Designing a minibinder against lipoprotein LpqN

A phenylalanine sits on a strand of lipoprotein LpqN from Psychromicrobium, offering its ring to a binder in a neighborhood rich in acidic side chains. It is part of the site covered by a minibinder of 63 residues and three helices. All structures here, and all gains, losses and unchanged results, are computed estimates rather than measurements.

Target sequence, possibly a single domain of the protein: MTVSRFPSAQFPGFPSVSVEVPEGWLPRAVQDTLAAWVRPEESGEFASNLVLSITRLATPRSLAEATESIEQATSQLNEVELFDSVDVTLNGQDWHVHEYVFVHPQVGTLIQVMAVASIQSGEFTDTVQLTGSISPANQERDVDAVRDIIRSAEVTVYSA

Starting binder: MARSAWDDPSATFAEYLERLGREDPERAERAERILRRGRSVQDRLSDEQFELLIRQLANFPRR

Folding the sequences together gives this model.
Amino acid sequence: MTVSRFPSAQFPGFPSVSVEVPEGWLPRAVQDTLAAWVRPEESGEFASNLVLSITRLATPRSLAEATESIEQATSQLNEVELFDSVDVTLNGQDWHVHEYVFVHPQVGTLIQVMAVASIQSGEFTDTVQLTGSISPANQERDVDAVRDIIRSAEVTVYSA
Amino acid sequence: MARSAWDDPSATFAEYLERLGREDPERAERAERILRRGRSVQDRLSDEQFELLIRQLANFPRR
Repeated sequence: MTVSRFPSAQFPGFPSVSVEVPEGWLPRAVQDTLAAWVRPEESGEFASNLVLSITRLATPRSLAEATESIEQATSQLNEVELFDSVDVTLNGQDWHVHEYVFVHPQVGTLIQVMAVASIQSGEFTDTVQLTGSISPANQERDVDAVRDIIRSAEVTVYSA
Repeated sequence: MARSAWDDPSATFAEYLERLGREDPERAERAERILRRGRSVQDRLSDEQFELLIRQLANFPRR
């Protein structure tokens, strides 16, 4: 009988992700997410936000494969218009960024900025995703703010 | 010479929309129509409703 644990060499912790968050944005605890930051709104508009999520796979998955999944999923959104879809290297890590506007059935029009990175964590592949969501009322200020937060992202693979 | 804001960190979303209007006016018109629709005043969400929505939006590709 042996002790087995998470995190460990066999079951690595998730990658560490750091971002630089500007004044006005506050951390928010959100169920089923690893982290979220919200710019509070007093106007009643949908508050701009950035959410960190990580999905772990037991099989290899390239950034190109993750990108294809995102492109497929977003192509099915209601009234979607793509602004940009590009591979970029940010702080030594390759990401795919997918930016678009669509009409959400409950919230109405949203601009989304989605950045994904594919991280090898031992035998696992961790897909790291930063998802920014912005109301058009805040587009002038907050699309660029979300872009800047994402540009600051640094990812560090877990080390046991 | 940059293709996007991500190739040129100094390029802004406003500058992107201006360029789109010059280079692809039909696409720019569609985007502006959708953006303009989103200017309608919406009912305030409770904290719980907001948290549910941003959770769902963040898990989007996995639906």

That phenylalanine is the target's F83. The binder's first two helices meet it, while the third lies along the target's F46 and V51. Every swap is made in the binder, and each mutant is built from and compared with the best design so far, initially the starting sequence.

What happens with R to D at position 37, in the second helix, plus L to Y at position 57, in the third? The mutant underperforms in silico by a wide margin and is dropped. R37 forms a salt bridge with the target's E79, whereas aspartate finds no lasting partner. Position 57 leaves the target's F46 and L110 for F102, H104 and Q112, adding hydrogen bonds. Lost charge pairing and extra bulk are both plausible costs, which this mutant cannot separate.

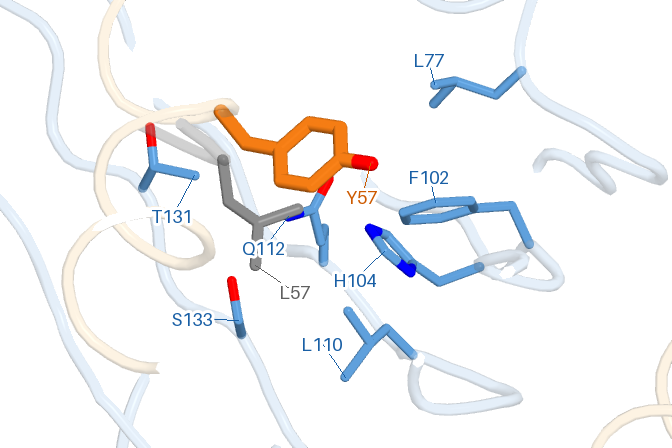
L to Y at position 57 near the target's F102, H104, L110 and Q112, with the old side chain gray, the new one orange and target residues blue. Only one of the repeated predictions is pictured each time, with dashes for its possible hydrogen bonds; the text goes by what most predictions agree on, which may be fewer bonds.

How does P to L at position 61, in the binder's tail, fare? It performs about the same in silico and is not kept. Proline rests against the target's I70, M114 and Q129. Leucine keeps I70 and M114 and trades Q129 for A73, so one nonpolar side chain seems to substitute for another.

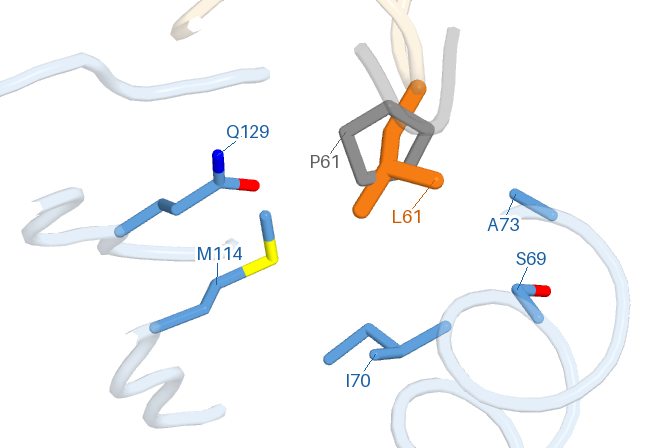
P to L at position 61, with the target's I70, A73, M114 and Q129.

What about F to Y at position 60 together with P to S at position 61? Predicted binding is essentially unchanged, and neither swap is adopted. F60 lies against the target's A73, T74 and L77, of which tyrosine retains only L77. Serine replaces proline's packing with a hydrogen bond to the target's Q129. The tail appears tolerant of more polar side chains.

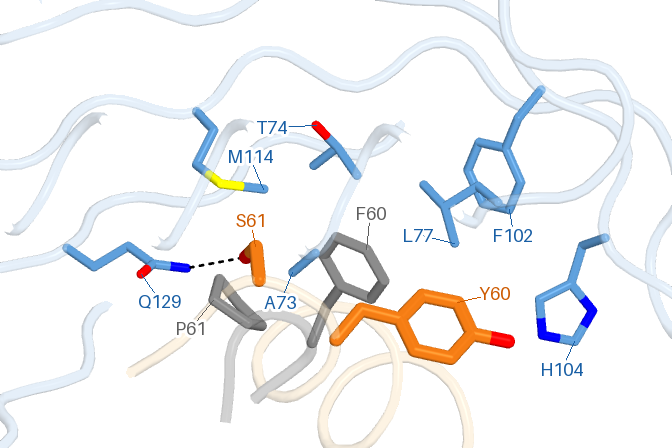
F to Y at position 60 and P to S at position 61, with the target's A73, T74, L77, M114 and Q129.

What follows from R to K at loop position 44 and F to I at position 50, in the third helix? This mutant is expected to be a weaker binder and is set aside. Arginine only grazes the target's S43 and G44, and lysine settles against G44. The larger change is at 50, where the ring fits among the target's V38, F46, A47 and N49 but isoleucine scarcely reaches F46. That lost packing is the likelier cause, though the swaps come together.

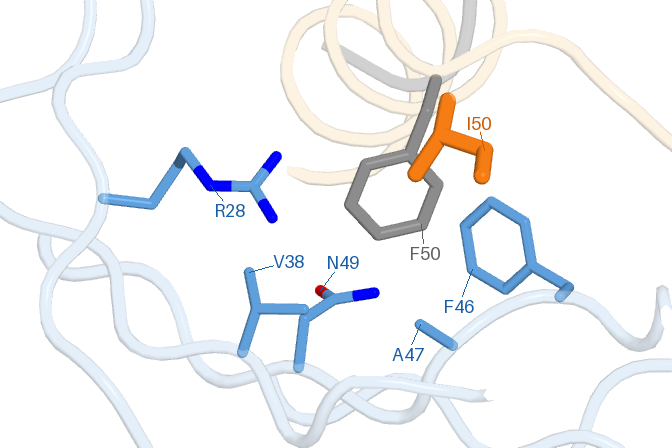
F to I at position 50, with the target's V38, F46, A47 and N49.

What does A to L at position 31, in the second helix, do? The mutant is level in silico, so alanine stays. Alanine already touches the target's F83, and leucine extends to E81 as well. The binder's F13 and I34 lose some packing, which may cancel any benefit.

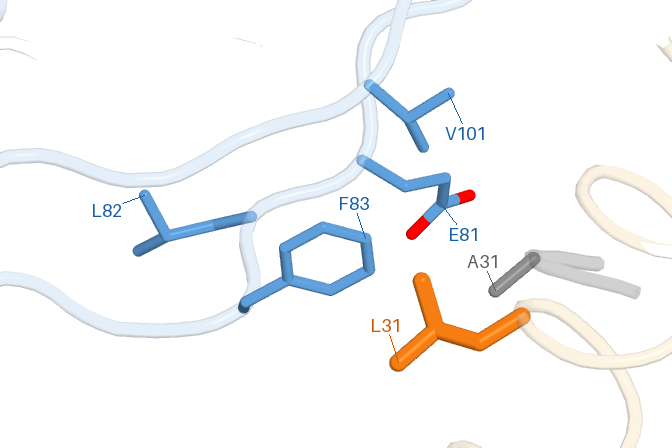
A to L at position 31, with the target's E81, L82, F83 and V101.

And R to D at position 30, in the same helix? It underperforms in silico and is discarded. Arginine lies along the target's E81 and forms a salt bridge with it. Aspartate still touches E81 but puts one negative charge beside another, probably turning attraction into repulsion.

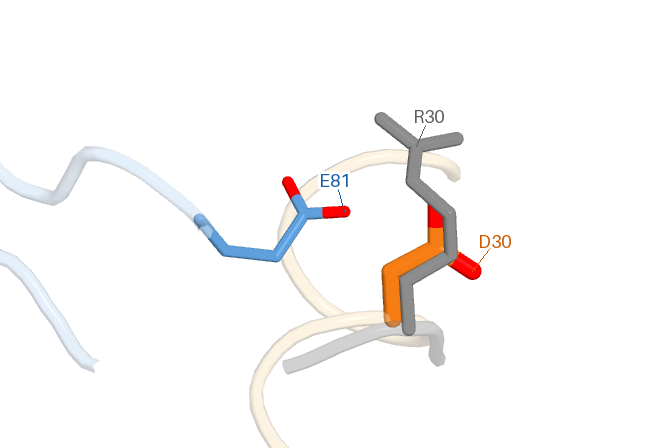
R to D at position 30, with the target's E81.

What is the effect of F to A at position 13, in the first helix? A weaker binder is expected, so phenylalanine remains. Its ring nestles among the target's F83, I111, Q139, V143 and R147. Alanine keeps only V143 and the backbone hydrogen bond to D144, presumably leaving a largely nonpolar pocket underfilled.

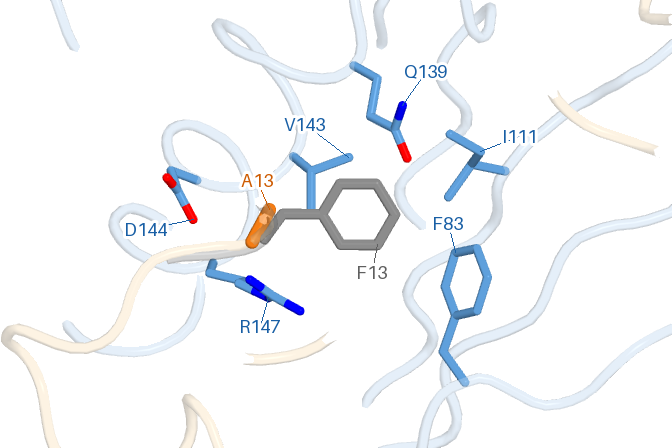
F to A at position 13, with the target's F83, I111, Q139, V143, D144 and R147.

How does A to R at position 31 do alongside L to Y at position 53, in the third helix? The pair makes no real difference in silico and is not retained. Arginine keeps the target's F83, reaches E81 and hydrogen bonds to the backbone of L82. Tyrosine adds the target's H104 and V107 to leucine's partners, F46 and Q106. Both positions seem to have room, yet the added contact brings no net gain.

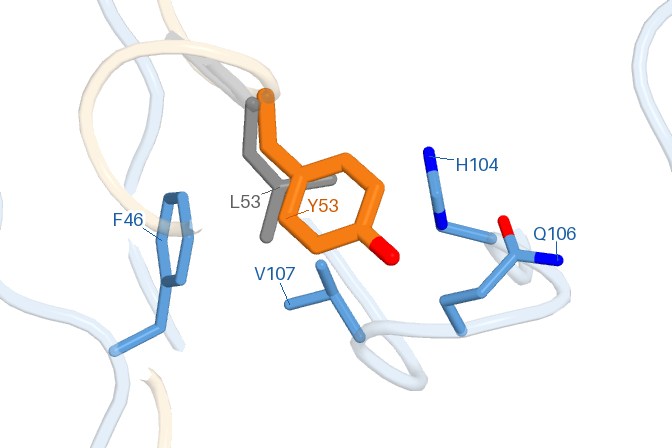
L to Y at position 53, with the target's F46, H104, Q106 and V107.

What does L to Y at position 57 do on its own? The mutant is expected to be a weaker binder and is dropped. Tyrosine again exchanges the target's F46 and L110 for F102, H104 and Q112, while the binder's L53 and I54 lose their respective contacts with the target's Q106 and F46. The ring may be too bulky for the helix to sit well. The loss is smaller than when D37 accompanies it, suggesting that the swap at 37 has its own cost.

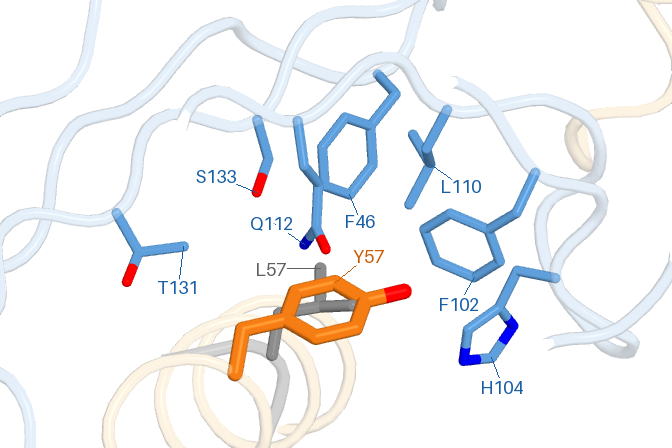
L to Y at position 57, with the target's F46, F102, H104, L110 and Q112.

What comes of D to S at position 47 with L to V at position 57, both in the third helix? The mutant underperforms in silico, and both swaps are left behind. Position 47 only brushes the target's R28 before and after. Valine keeps the target's F46 and L110, adding H104 and a backbone hydrogen bond to Q112. These contacts do not explain the loss, although the binder's I34 and L45 lose packing elsewhere.

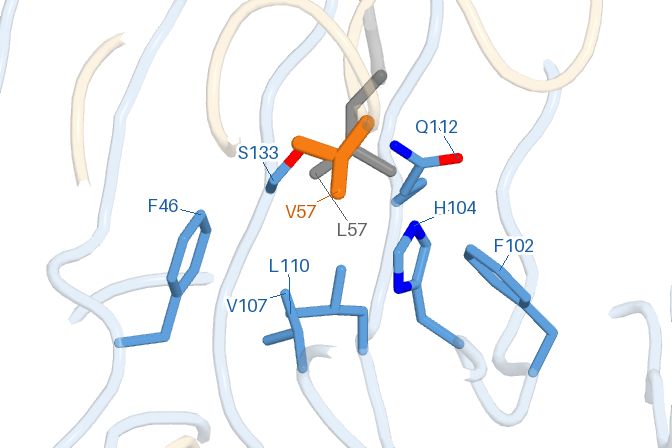
L to V at position 57, with the target's F46, H104, L110 and Q112.

How does F to K at position 50 turn out? It is expected to be a weaker binder and is not kept. Lysine abandons the target's V38, F46, A47 and N49 and touches G44 instead. Taken with the isoleucine mutant, this suggests that the patch suits a broad aromatic ring.

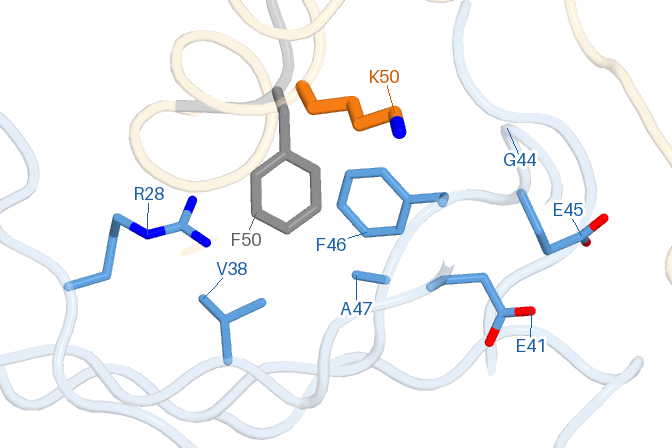
F to K at position 50, with the target's V38, G44, F46 and A47.

What about P to D at position 9, in the loop before the first helix? Predicted binding holds steady, and proline stays. Packing against the target's R151 gives way to a salt bridge with the same residue. The two ways of meeting this arginine appear roughly equivalent.

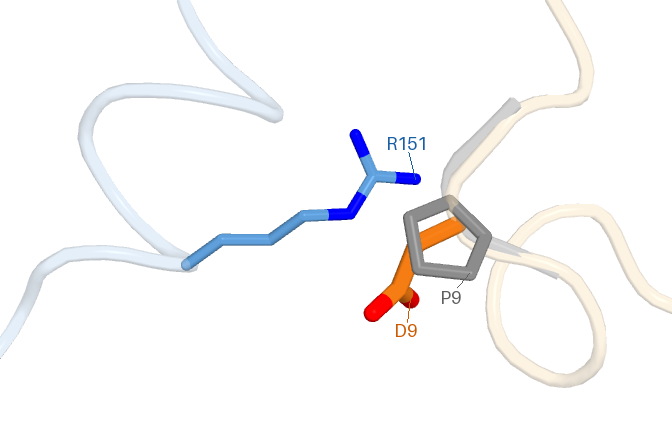
P to D at position 9, with the target's R151.

What happens with L to A at position 57? The mutant outperforms in silico and becomes the best design so far. Alanine gives up the target's F46 and L110 and only skims V51, Q112, Q129, T131 and S133. Meanwhile the binder's L45, F50 and L53 gain contact with the target's V107, R28 and H104, respectively, though some other packing is lost. A small side chain may let the helix settle better, which would also fit the tyrosine and valine results.

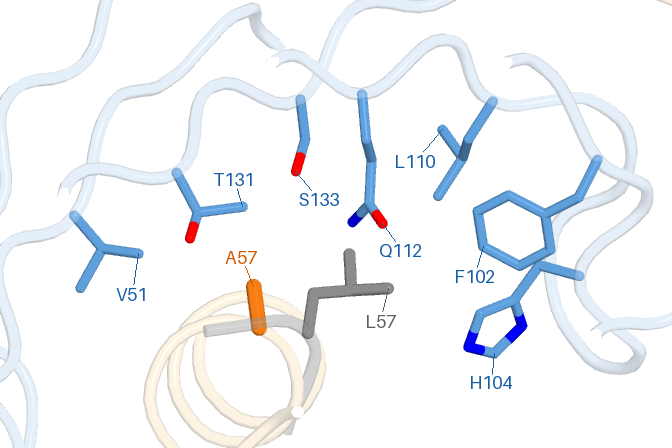
L to A at position 57, with the target's V51, L110, Q112, T131 and S133.

With A57 in place, what does R to G at position 44 do? It underperforms in silico, so arginine is retained. In this background R44 hydrogen bonds to the backbone of the target's S43 and rests on the target's G44. Glycine holds neither contact, and the binder's R39 also loses the target's P136 and Q139. The loop may be both less anchored and more flexible.

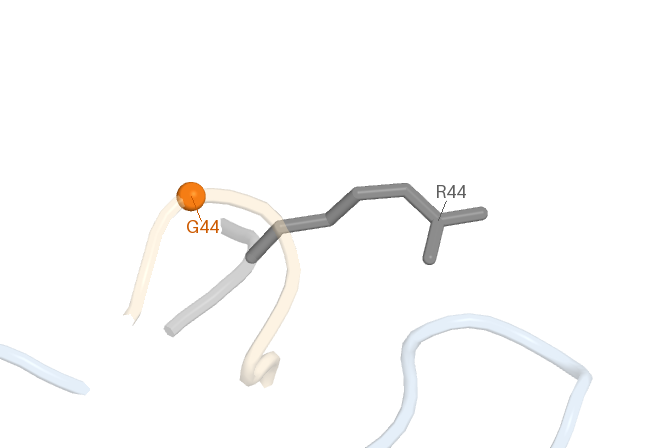
R to G at position 44, with the old binder laid onto the new pose and no target residue near enough to draw.

How does E to D at position 51, in the third helix, compare? It comes out about even in silico and is not adopted. The shorter acid preserves the salt bridge with the target's R28 and the contact with V30, so either length seems to serve.

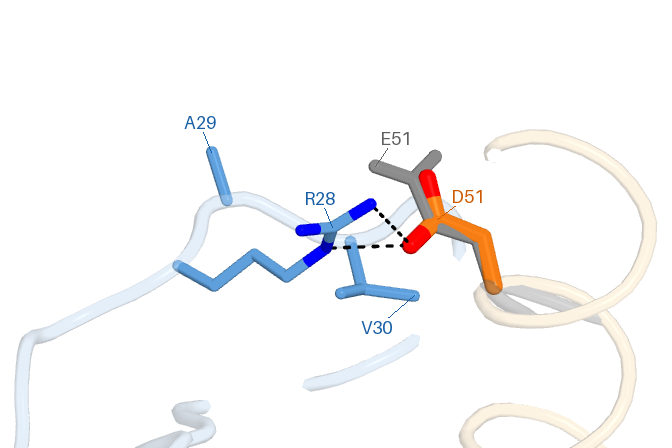
E to D at position 51, with the target's R28, A29 and V30.

What results from L to K at position 17, in the first helix, plus R to M at position 30? A weaker binder is expected, and the pair is dropped. Lysine trades leucine's contact with the target's F83 for a hydrogen bond to Q139. Methionine still touches the target's E81 but cannot form a salt bridge. Either loss could be responsible.

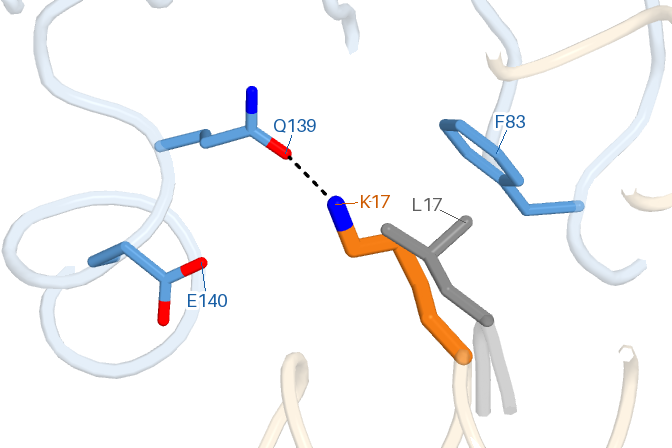
L to K at position 17, with the target's F83, Q139 and E140.

What about F to L at position 13 with A to E at position 57? The mutant is expected to be a much weaker binder and is discarded. Leucine keeps the target's F83, Q139 and V143 but loses I111, R147 and the backbone bond to D144. Glutamate hydrogen bonds to the target's H104 and Q112, yet brings bulk and charge where alanine does well. Both swaps may contribute, in unknown shares.

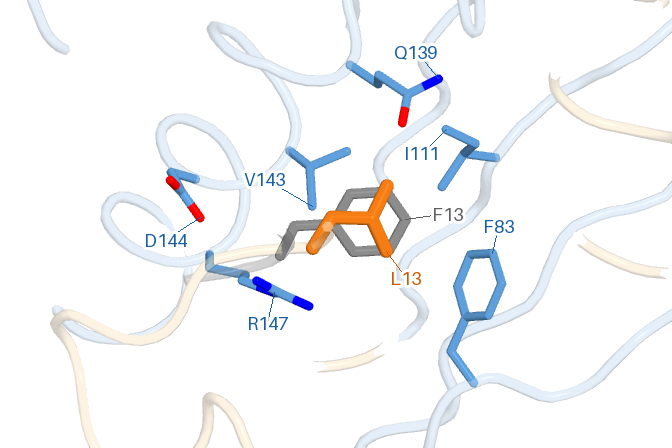
F to L at position 13, with the target's F83, I111, Q139, V143, D144 and R147.

What follows from S to L at position 40, ending the second helix, and V to N at position 41, in the next loop? The mutant outperforms in silico and becomes the best design so far. Neither position has a lasting target contact before or after. The binder's L45 regains the target's F46, while its D47 loses a salt bridge to R28 and its P61 leaves I70. The contacts do not explain the gain. A change in the turn's shape is possible, and neither swap can be credited alone.

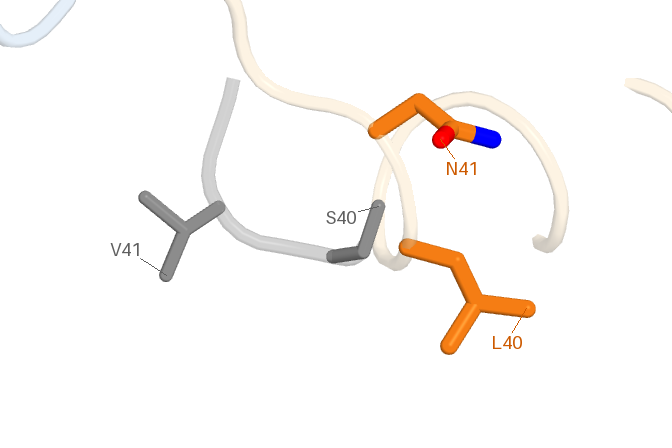
S to L at position 40 and V to N at position 41, with the old binder laid onto the new pose and no target residue near enough to draw.

The best design overall carries L40, N41 and A57. It outperforms the starting design in silico by a wide margin, and its interface is predicted with confidence.

Final binder: MARSAWDDPSATFAEYLERLGREDPERAERAERILRRGRLNQDRLSDEQFELLIRQAANFPRR

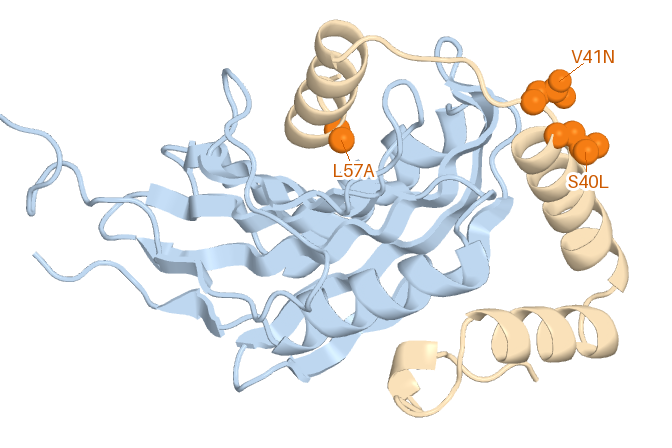
The whole final complex, with the target pale blue, the binder pale orange and side chains that differ from the start as orange spheres.

For this target, the predictions favor aromatic rings at binder positions 13 and 50, the first among the target's F83, I111 and V143, the second against V38 and F46. They favor arginine at 30 and probably 37, facing the target's E81 and E79, and arginine over glycine at 44. Position 57 does best with alanine. L40 and N41 are favored as a pair, and the case for a nonpolar residue at 17, against the target's F83, also rests on a double swap. The binder's W6 is extensively packed between the target's strands and helix, and its I54 lies against V30 and V51, but neither is varied here.

Binder positions 9, 31, 53, 60 and 61 tolerate the swaps tried, and 51 accepts either acid opposite the target's R28. The predictions argue against shrinking the rings at 13 and 50, placing acids opposite the target's E79 and E81, or putting bulk at 57, even when the larger side chain adds hydrogen bonds.